Designing a minibinder against a RimJ/RimL acetyltransferase

The surface this binder covers is a patch of strands bordered by loops and a helix, where valines and a tryptophan lie among acidic and basic side chains. It belongs to a RimJ/RimL family protein N-acetyltransferase from Actinomycetes.

Target sequence: MSSEAVLRVVEPLRTERLVLRTLTPDDLDDVFAYAGRDDVIRYLPWPKRNRDEVAEHLARRLNTTLAADGDVIVLGIELPPSADDPSGRPRIIGDMTLVLSSVEHRQATIGWVLNPAYESKGYATEAASRVLTLAFDDLGSHRVVAELDPRNTASAALCARLGMRLEAHFVHSEIFKGEWGDLAVYAILDVEWNARNALDG

Starting minibinder, 79 residues: GERLRAYLLHRLAMIRYFIQENTSDPRLEEIWQKAYEAVKTATEEQLEAARDYIRSHAMPDFTSADILRELYDYFRRRR

A model of the two together, with the target as the first chain:
């Protein structure tokens, strides 16, 4: 009988303040508010998107299943009505990515994007923590990785807050968007995550 | 051997993600599936040769799709 890491995320995931859920076409305005900004995409491996390009990308973000190497899910970070948003309505304030990097070696990779208007309130840490729990508890990952340009100090700080270890720093390992760029690799193991949660619980 | 394979398969998983964020070209998904299978089944010698080929032919402005196409072309020629 073959062993298979299969995870299907069809129901919203909840945290203290957030709902992580599949994006829909109705989320266009909220997603465009950050995906269309130069400062947001500076360290991301794709160009700034105009509104039509964001709409097209939302139509393509339908996968809810991680079963094979290279499978990816994207979860919108929804902030329910809160004091941090005067509109009084639910809002997508960013998104989380989880990549099944290797079924055989139980590796996953995590990524995130946050609307700058919602920074410094612990939202990214809260969302990323929930996705780490998903990866370790539901996907059965042994090791979760985050790869980032170390000039993205906010994301490096987030990795540190999650308890991720800086495992590698590659100097000028690539040219990225017209400039020499470094690559930083952060990682955390299931036993390390479980130990953090036991101390917190 | 197994370390290089695992590294290349990991990079391919990330390339798939990056391509999906940049384009909707379905030919790239088909190319990805074939390149992935080629790396999964290649010998260690073949993997080392492919790595060396990409390092010597990749241009600084290569996108993830450019890298994927180079890897696909390399293995296709060695069917």
């Amino acid at each position: 009988m073959s062993s298979e890491a299969v995870l299907r995320v069809v129901e919203p995931l909840r945290t203290e303040r957030l709902v992580l859920r599949t994006l829909t076409p109705d989320d266009l305005d909220d997603v465009f508010a950050y995906a269309g900004r130069d400062d947001v995409i500076r360290y991301l491996p794709w160009p700034k998107r105009n509104r039509d390009e964001v709409a097209e990308h939302l139509a393509r973000r339908l996968n809810t299943t991680l079963a094979a190497d290279g499978d990816v899910i994207v979860l919108g970070i929804e902030l329910p009505p809160s004091a941090d948003d005067p509109s009084g309505r639910p809002r997508i304030i960013g998104d989380m990515t989880l990549v099944l990097s290797s079924v055989e070696h139980r590796q996953a990779t995590i990524g995130w994007v946050l609307n700058p208007a919602y920074e410094s309130k612990g939202y990214a840490t809260e969302a990323a923590s929930r996705v780490l729990t998903l990866a370790f508890d539901d996907l059965g990952s042994h090791r979760v990785v985050a790869e980032l340009d170390p000039r993205n100090t906010a994301s490096a700080a987030l990795c540190a807050r999650l308890g991720m270890r800086l495992e590698a720093h590659f100097v000028h390992s690539e040219i990225f968007k017209g400039e020499w760029g470094d690559l930083a690799v952060y990682a955390i193991l299931d036993v390390e995550w479980n130990a953090r949660n036991a101390l917190d619980g | 051997g197994e370390r290089l394979r695992a590294y290349l398969l990991h990079r391919l998983a990330m390339i798939r993600y990056f391509i999906q964020e940049n384009t909707s070209d379905p030919r790239l998904e088909e190319i990805w599936q074939k390149a992935y299978e080629a790396v999964k089944t290649a010998t260690e010698e073949q993997l080392e040769a492919a790595r060396d080929y990409i390092r010597s032919h990749a241009m600084p402005d290569f996108t993830s799709a450019d890298i994927l196409r180079e890897l696909y072309d390399y293995f296709r020629r060695r069917r």

The binder lays its first helix across this patch, from target Glu147 to target Trp46 and Arg61, with further contacts from its second and fourth helices. All structures and binding changes here are computed, not measured. Each variant is made from, and compared with, the best design so far, called the template.

1. Problem: Is binding preserved, improved or reduced by changing Ala6 to Asn? Solution: It is predicted to be preserved. In the binder's first helix, Ala6 only grazes target His105, whereas the longer Asn rests against it. The closer contact brings no clear benefit, and the template stays as it is.

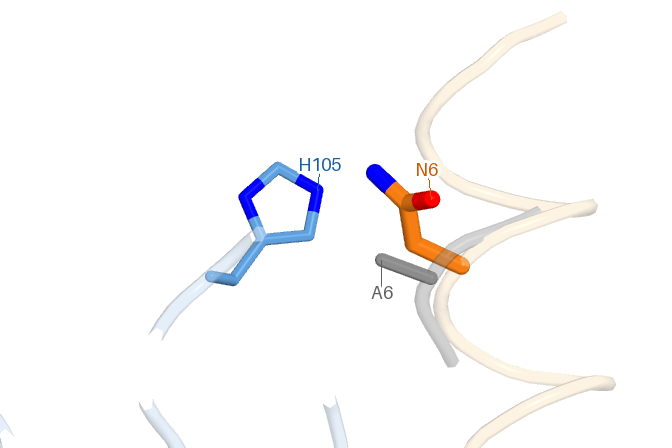
Ala6 to Asn beside target His105, with the old side chain gray, the new one orange and target residues blue. Each close-up shows one of several predicted models, with close polar atoms joined by dashes; the description keeps to bonds found in a majority of the models.

2. Problem: Is Met14 to Gln bad news for binding? Solution: Yes, predicted binding suffers badly. Met14, in the first helix, lies against Val99 and Thr109 on the target's strands, and the variant cannot be placed reliably. Gln is similar in length, so the likely trouble is burying a polar amide where a nonpolar side chain fits.

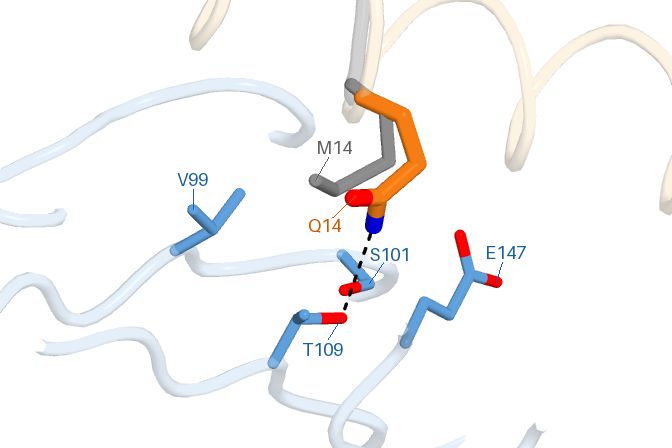
Met14 to Gln among target Val99, Ser101, Thr109 and Glu147.

3. Problem: What is the expected effect of Arg16 to Asn? Solution: It is expected to diminish binding greatly. From the first helix, Arg16 leans on target Gly70 and forms a salt bridge with target Asp71. The variant's position is uncertain, but a short, neutral Asn presumably lacks both the reach and the charge for that role.

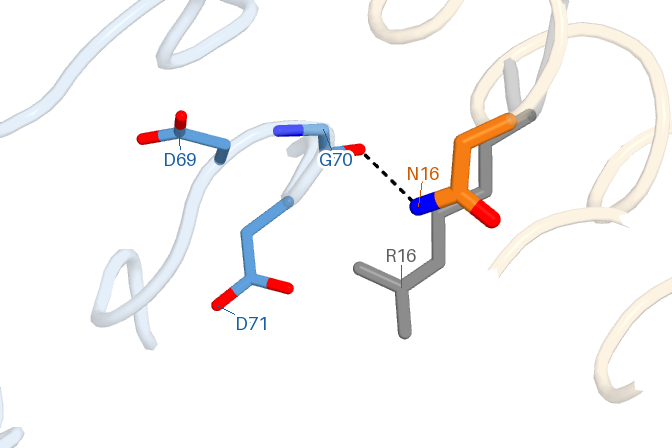
Arg16 to Asn near target Asp69, Gly70 and Asp71.

4. Problem: Is Ala13 to Gln expected to enhance or reduce affinity? Solution: It is expected to reduce it sharply. Ala13, also in the first helix, sits against target Ser101, and with Gln no convincing complex emerges. Where a lone methyl group already meets the target, there is probably little room for more.

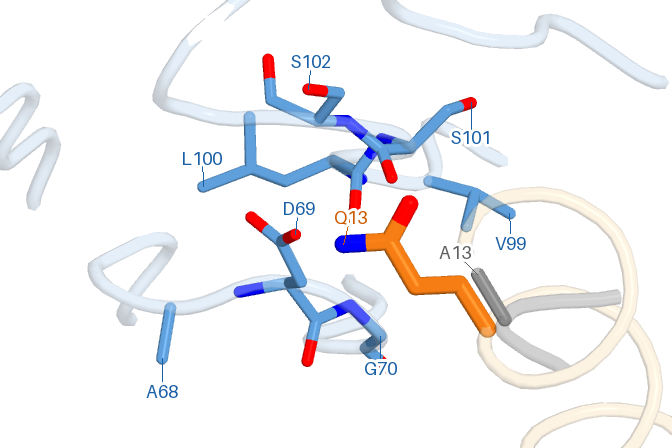
Ala13 to Gln, laid onto the template's pose, with target Ala68, Asp69, Gly70, Val99, Leu100, Ser101 and Ser102.

5. Problem: Is the Arg16 to Val variant a better binder than the template? Solution: No, it is predicted to be far poorer, with no dependable binding arrangement. Val offers nonpolar surface but cannot replace the salt bridge to target Asp71. The losses with both Asn and Val suggest that Arg's length, charge or both matter here.

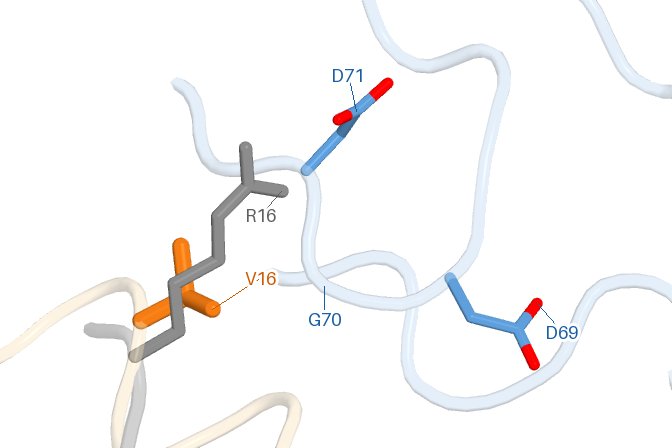
Arg16 to Val, laid onto the template's pose, near target Asp69, Gly70 and Asp71.

6. Problem: Does combining Ala6 to Asn, His10 to Tyr, Val39 to Ala and Ala58 to Ser raise, lower or preserve binding? Solution: It raises predicted binding, and all four substitutions enter the template. In the first helix, Tyr10 keeps the hydrogen bond that His makes to target Glu147, and its larger ring also packs against target Ser101 and Glu147. Asn6, like Ala, only brushes target His105. Loop residue Ser58 gains a faint contact with target Ile175, while position 39, in the second helix, has no lasting target contact either way.

Elsewhere, binder Ala13 now meets target Asp69, binder Tyr17 leaves target Trp46, and binder Glu21 loses its salt bridge to target Arg49 and its packing against target His57. Tyr10 is a plausible source of the gain, but no variant isolates it.

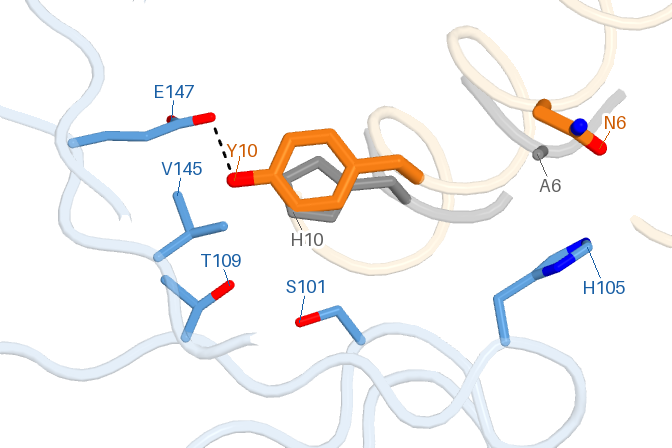
His10 to Tyr and Ala6 to Asn with target Ser101, His105, Thr109, Val145 and Glu147.

7. Problem: Is binding preserved, improved or reduced following Tyr36 to His? Solution: It is predicted to improve, and His36 joins the template. From the binder's second helix, either ring lies against target Asp69 and hydrogen-bonds to it. A smaller ring that can take on positive charge may suit this acidic neighbour, but the unchanged contacts do not explain the gain.

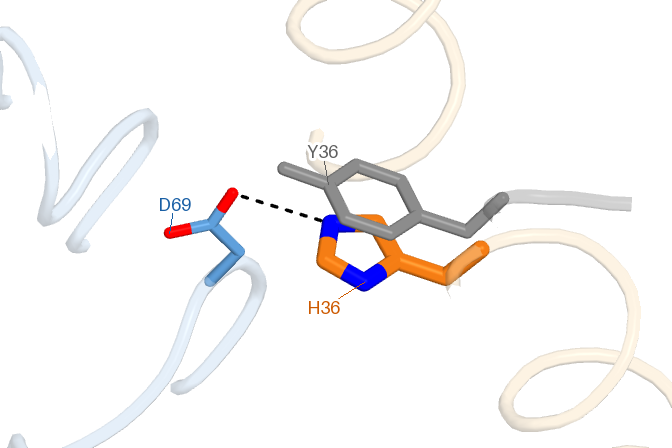
Tyr36 to His beside target Asp69.

8. Problem: Does Glu21 to Leu hurt binding? Solution: No, modelled binding is about the same, and the template keeps Glu. Near the end of the first helix, Glu21 packs against target Trp46, hydrogen-bonds to target His57 and forms a salt bridge with target Arg61, while its backbone bonds to target Arg49 and Arg60. Leu merely skims target Arg49, His57, Arg60 and Val74. Burying nonpolar surface may compensate, though such light contacts hardly account for the tie.

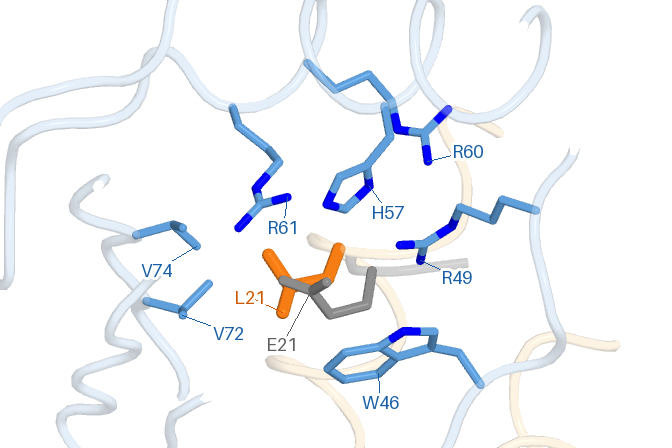
Glu21 to Leu among target Trp46, Arg49, His57, Arg60, Arg61, Val72 and Val74.

9. Problem: What effect should Glu21 to Thr have? Solution: It is expected to diminish binding. Thr rests against target Trp46 and His57 and makes backbone hydrogen bonds to target Arg49 and His57, but the salt bridge to target Arg61 is gone. Leu gives up that bridge without penalty, so Thr's short, branched shape probably contributes.

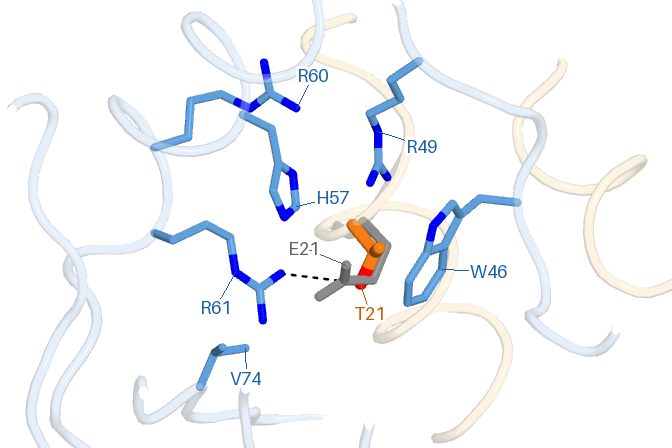
Glu21 to Thr among target Trp46, Arg49, His57, Arg60, Arg61 and Val74.

10. Problem: Are Met14 to Leu, Tyr17 to Val, Glu21 to Gln and Asn22 to Phe together affinity-enhancing or affinity-reducing? Solution: They are expected to be strongly reducing, and the variant finds no reliable seat on the target. All four lie in the first helix. In the template, Met14 meets target Thr109, Tyr17 covers target Val72, Thr97 and Val99, Glu21 pairs with target Arg61, and Asn22 sits loosely near target Pro45 and Trp46. Shrinking Tyr17 may leave a gap over the strands, but the damage cannot be assigned to one substitution.

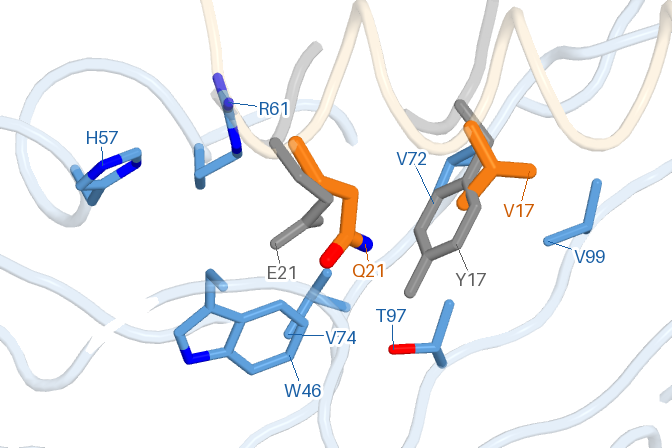
Glu21 to Gln and Tyr17 to Val with target Trp46, His57, Arg61, Val72, Val74, Thr97 and Val99.

11. Problem: Does Glu21 to Gln alone make a better binder than the template? Solution: No, it is predicted to make a poorer one. Glu's network, including the salt bridge to target Arg61, gives way to just a backbone hydrogen bond to target His57. Gln may fall short because it offers neither Glu's charge nor Leu's nonpolar surface.

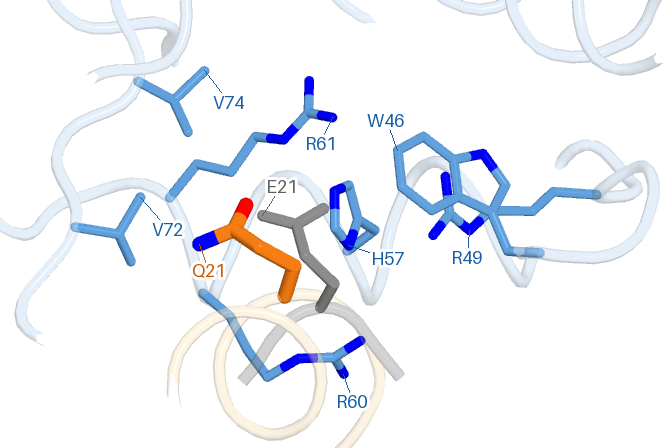
Glu21 to Gln among target Trp46, Arg49, His57, Arg60, Arg61, Val72 and Val74.

12. Problem: Do Gln20 to Ser, Glu21 to Leu, His36 to Arg and Gln46 to Glu jointly raise, lower or preserve binding? Solution: They lower predicted binding greatly, leaving the new contacts uncertain. In the template, Gln20 lies against target Val72 and bonds through its backbone to target Arg60, His36 holds target Asp69, and Gln46, in the third helix, has no steady partner. Since Leu21 alone is tolerated, suspicion falls on the shortened residue 20, the lengthened residue 36, or the combination.

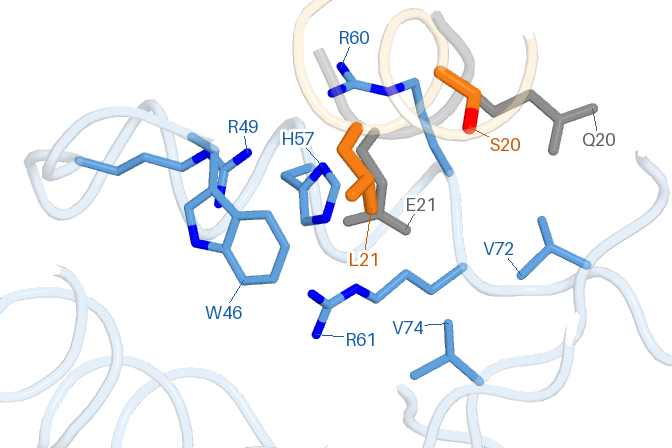
Glu21 to Leu and Gln20 to Ser with target Trp46, Arg49, His57, Arg60, Arg61, Val72 and Val74.

13. Problem: Is binding preserved, improved or reduced after Asn6 to Gln, Tyr10 to Thr, Glu21 to His and His36 to Tyr? Solution: It is predicted to be much reduced, with no trustworthy placement. The substitutions replace the binder's hydrogen-bonding partners for target His105, Glu147, His57 and Asp69, respectively. Restoring Tyr36 reverses an earlier gain, Thr10 may be too short to reach target Glu147, and His21 offers target Arg61 no negative charge. Their separate costs are unknown.

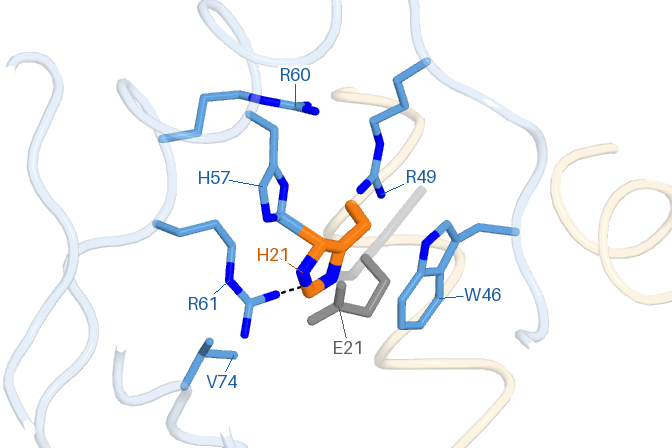
Glu21 to His among target Trp46, Arg49, His57, Arg60, Arg61 and Val74.

14. Problem: Is the set Arg11 to Lys, Ala13 to Met, Glu21 to Asp and Ser24 to Asn bad news? Solution: Yes, modelled binding suffers severely, and the complex is poorly defined. Lys and Asp keep their charges but have less reach for the salt bridges to target Glu147 and Arg61. Met13 may crowd target Asp69 and Ser101, echoing the Gln13 variant, while loop residue Ser24 only grazes target Glu56 and Arg60 to begin with. No single cause is established.

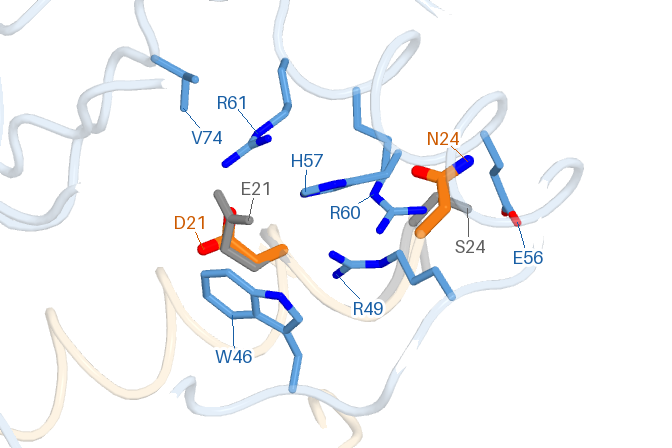
Glu21 to Asp and Ser24 to Asn, laid onto the template's pose, with target Trp46, Arg49, Glu56, His57, Arg60 and Arg61.

15. Problem: What is the expected effect of Met14 to Tyr? Solution: It is expected to diminish binding greatly. Met14 rests on target Thr109, and with Tyr the binder cannot be positioned with confidence. Taken with the Gln14 variant, this suggests a site that suits a slim, flexible, nonpolar chain better than an amide or a bulky ring.

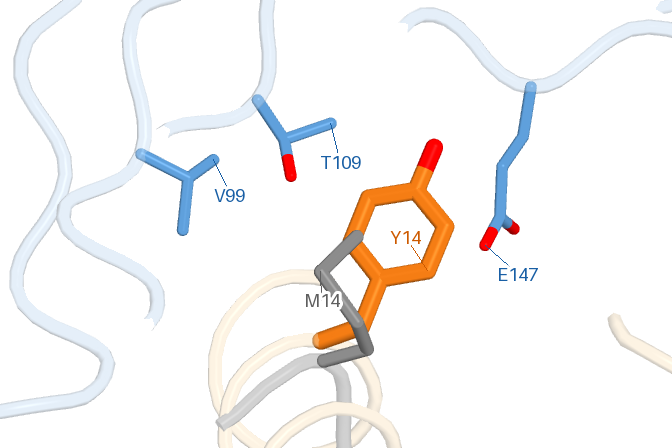
Met14 to Tyr near target Val99, Thr109 and Glu147.

16. Problem: Is Pro60 to Leu expected to enhance or reduce affinity? Solution: It is expected to enhance it, and Leu60 enters the template. Pro60, in the fourth helix, touches target Ile175 in the starting design but by now has no steady contact. Leu lightly reaches target Pro45 and Phe176, both nonpolar. Binder Asn22 also gains a hydrogen bond to the backbone of target Pro45 and packs against target Trp46, so part of the benefit may be indirect.

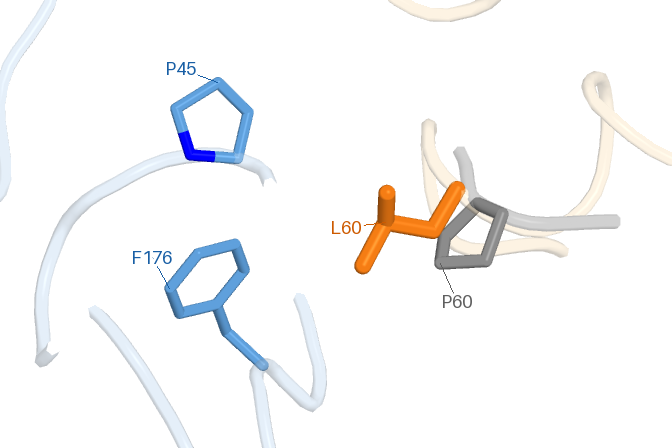
Pro60 to Leu beside target Pro45 and Phe176.

17. Problem: Is the variant with Met14 to Ile, Arg16 to Glu, Glu21 to Gly and Met59 to Glu a better binder than the template? Solution: No, it is predicted to be far poorer, and its contacts cannot be read reliably. Glu16 would face target Asp71 with a like charge, as might Glu59 in the fourth helix, where Met brushes target Glu174. Gly21 removes the side chain that meets target Trp46, His57 and Arg61, and branched Ile14 may sit awkwardly on target Thr109. Any of these could contribute.

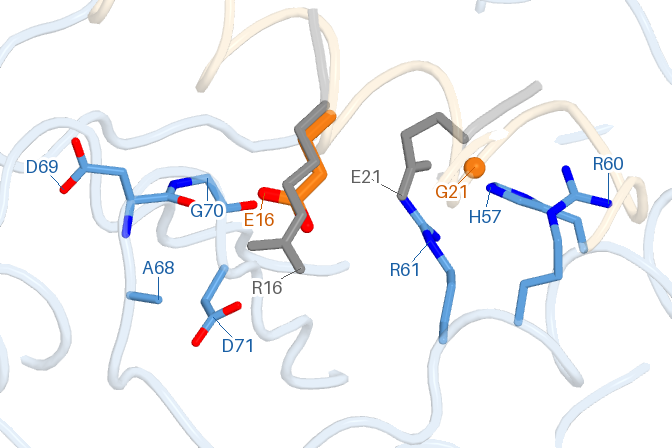
Glu21 to Gly and Arg16 to Glu, laid onto the template's pose, with target His57, Arg60, Arg61, Ala68, Asp69, Gly70 and Asp71.

The best design is variant 16, which carries Ala6 to Asn, His10 to Tyr, Tyr36 to His, Val39 to Ala, Ala58 to Ser and Pro60 to Leu. It is predicted to bind far better than the start, and its interface is modelled with confidence.

Final sequence: GERLRNYLLYRLAMIRYFIQENTSDPRLEEIWQKAHEAAKTATEEQLEAARDYIRSHSMLDFTSADILRELYDYFRRRR

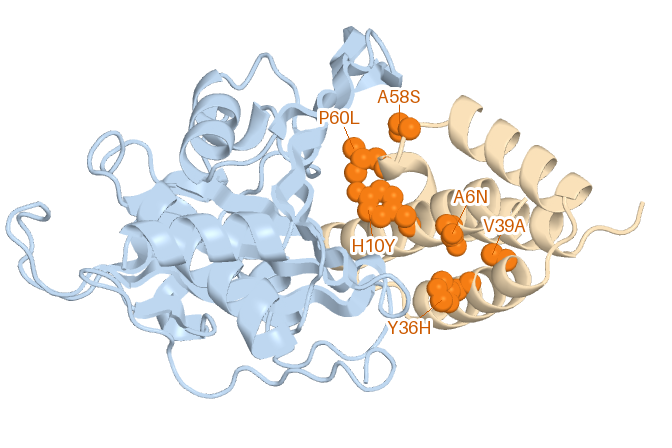
The final complex, with the target pale blue, the binder pale orange and the side chains that differ from the start as orange spheres.

Against this target, the predictions favor an interface carried by the binder's first helix. Its centre has a small Ala13 against target Ser101, a flexible, nonpolar Met14 on target Thr109, and a long, positive Arg16 paired with target Asp71. At position 21 they favor Glu, which engages target His57 and Arg61, or equally the nonpolar Leu. Binder Tyr17 over the target's strands, Arg11 at target Glu147 and Gln20 at target Val72 also appear worth keeping, though they are changed only in combinations.

Around that centre, the predictions favor His36 beside target Asp69, Leu60 near target Pro45 and Phe176, and the group of substitutions that puts Tyr10 against target Glu147, Asn6 at target His105 and Ser58 near target Glu174. They disfavor bulk at binder position 13, an amide or large ring at 14, short neutral residues at 16, and Thr or Gln at 21.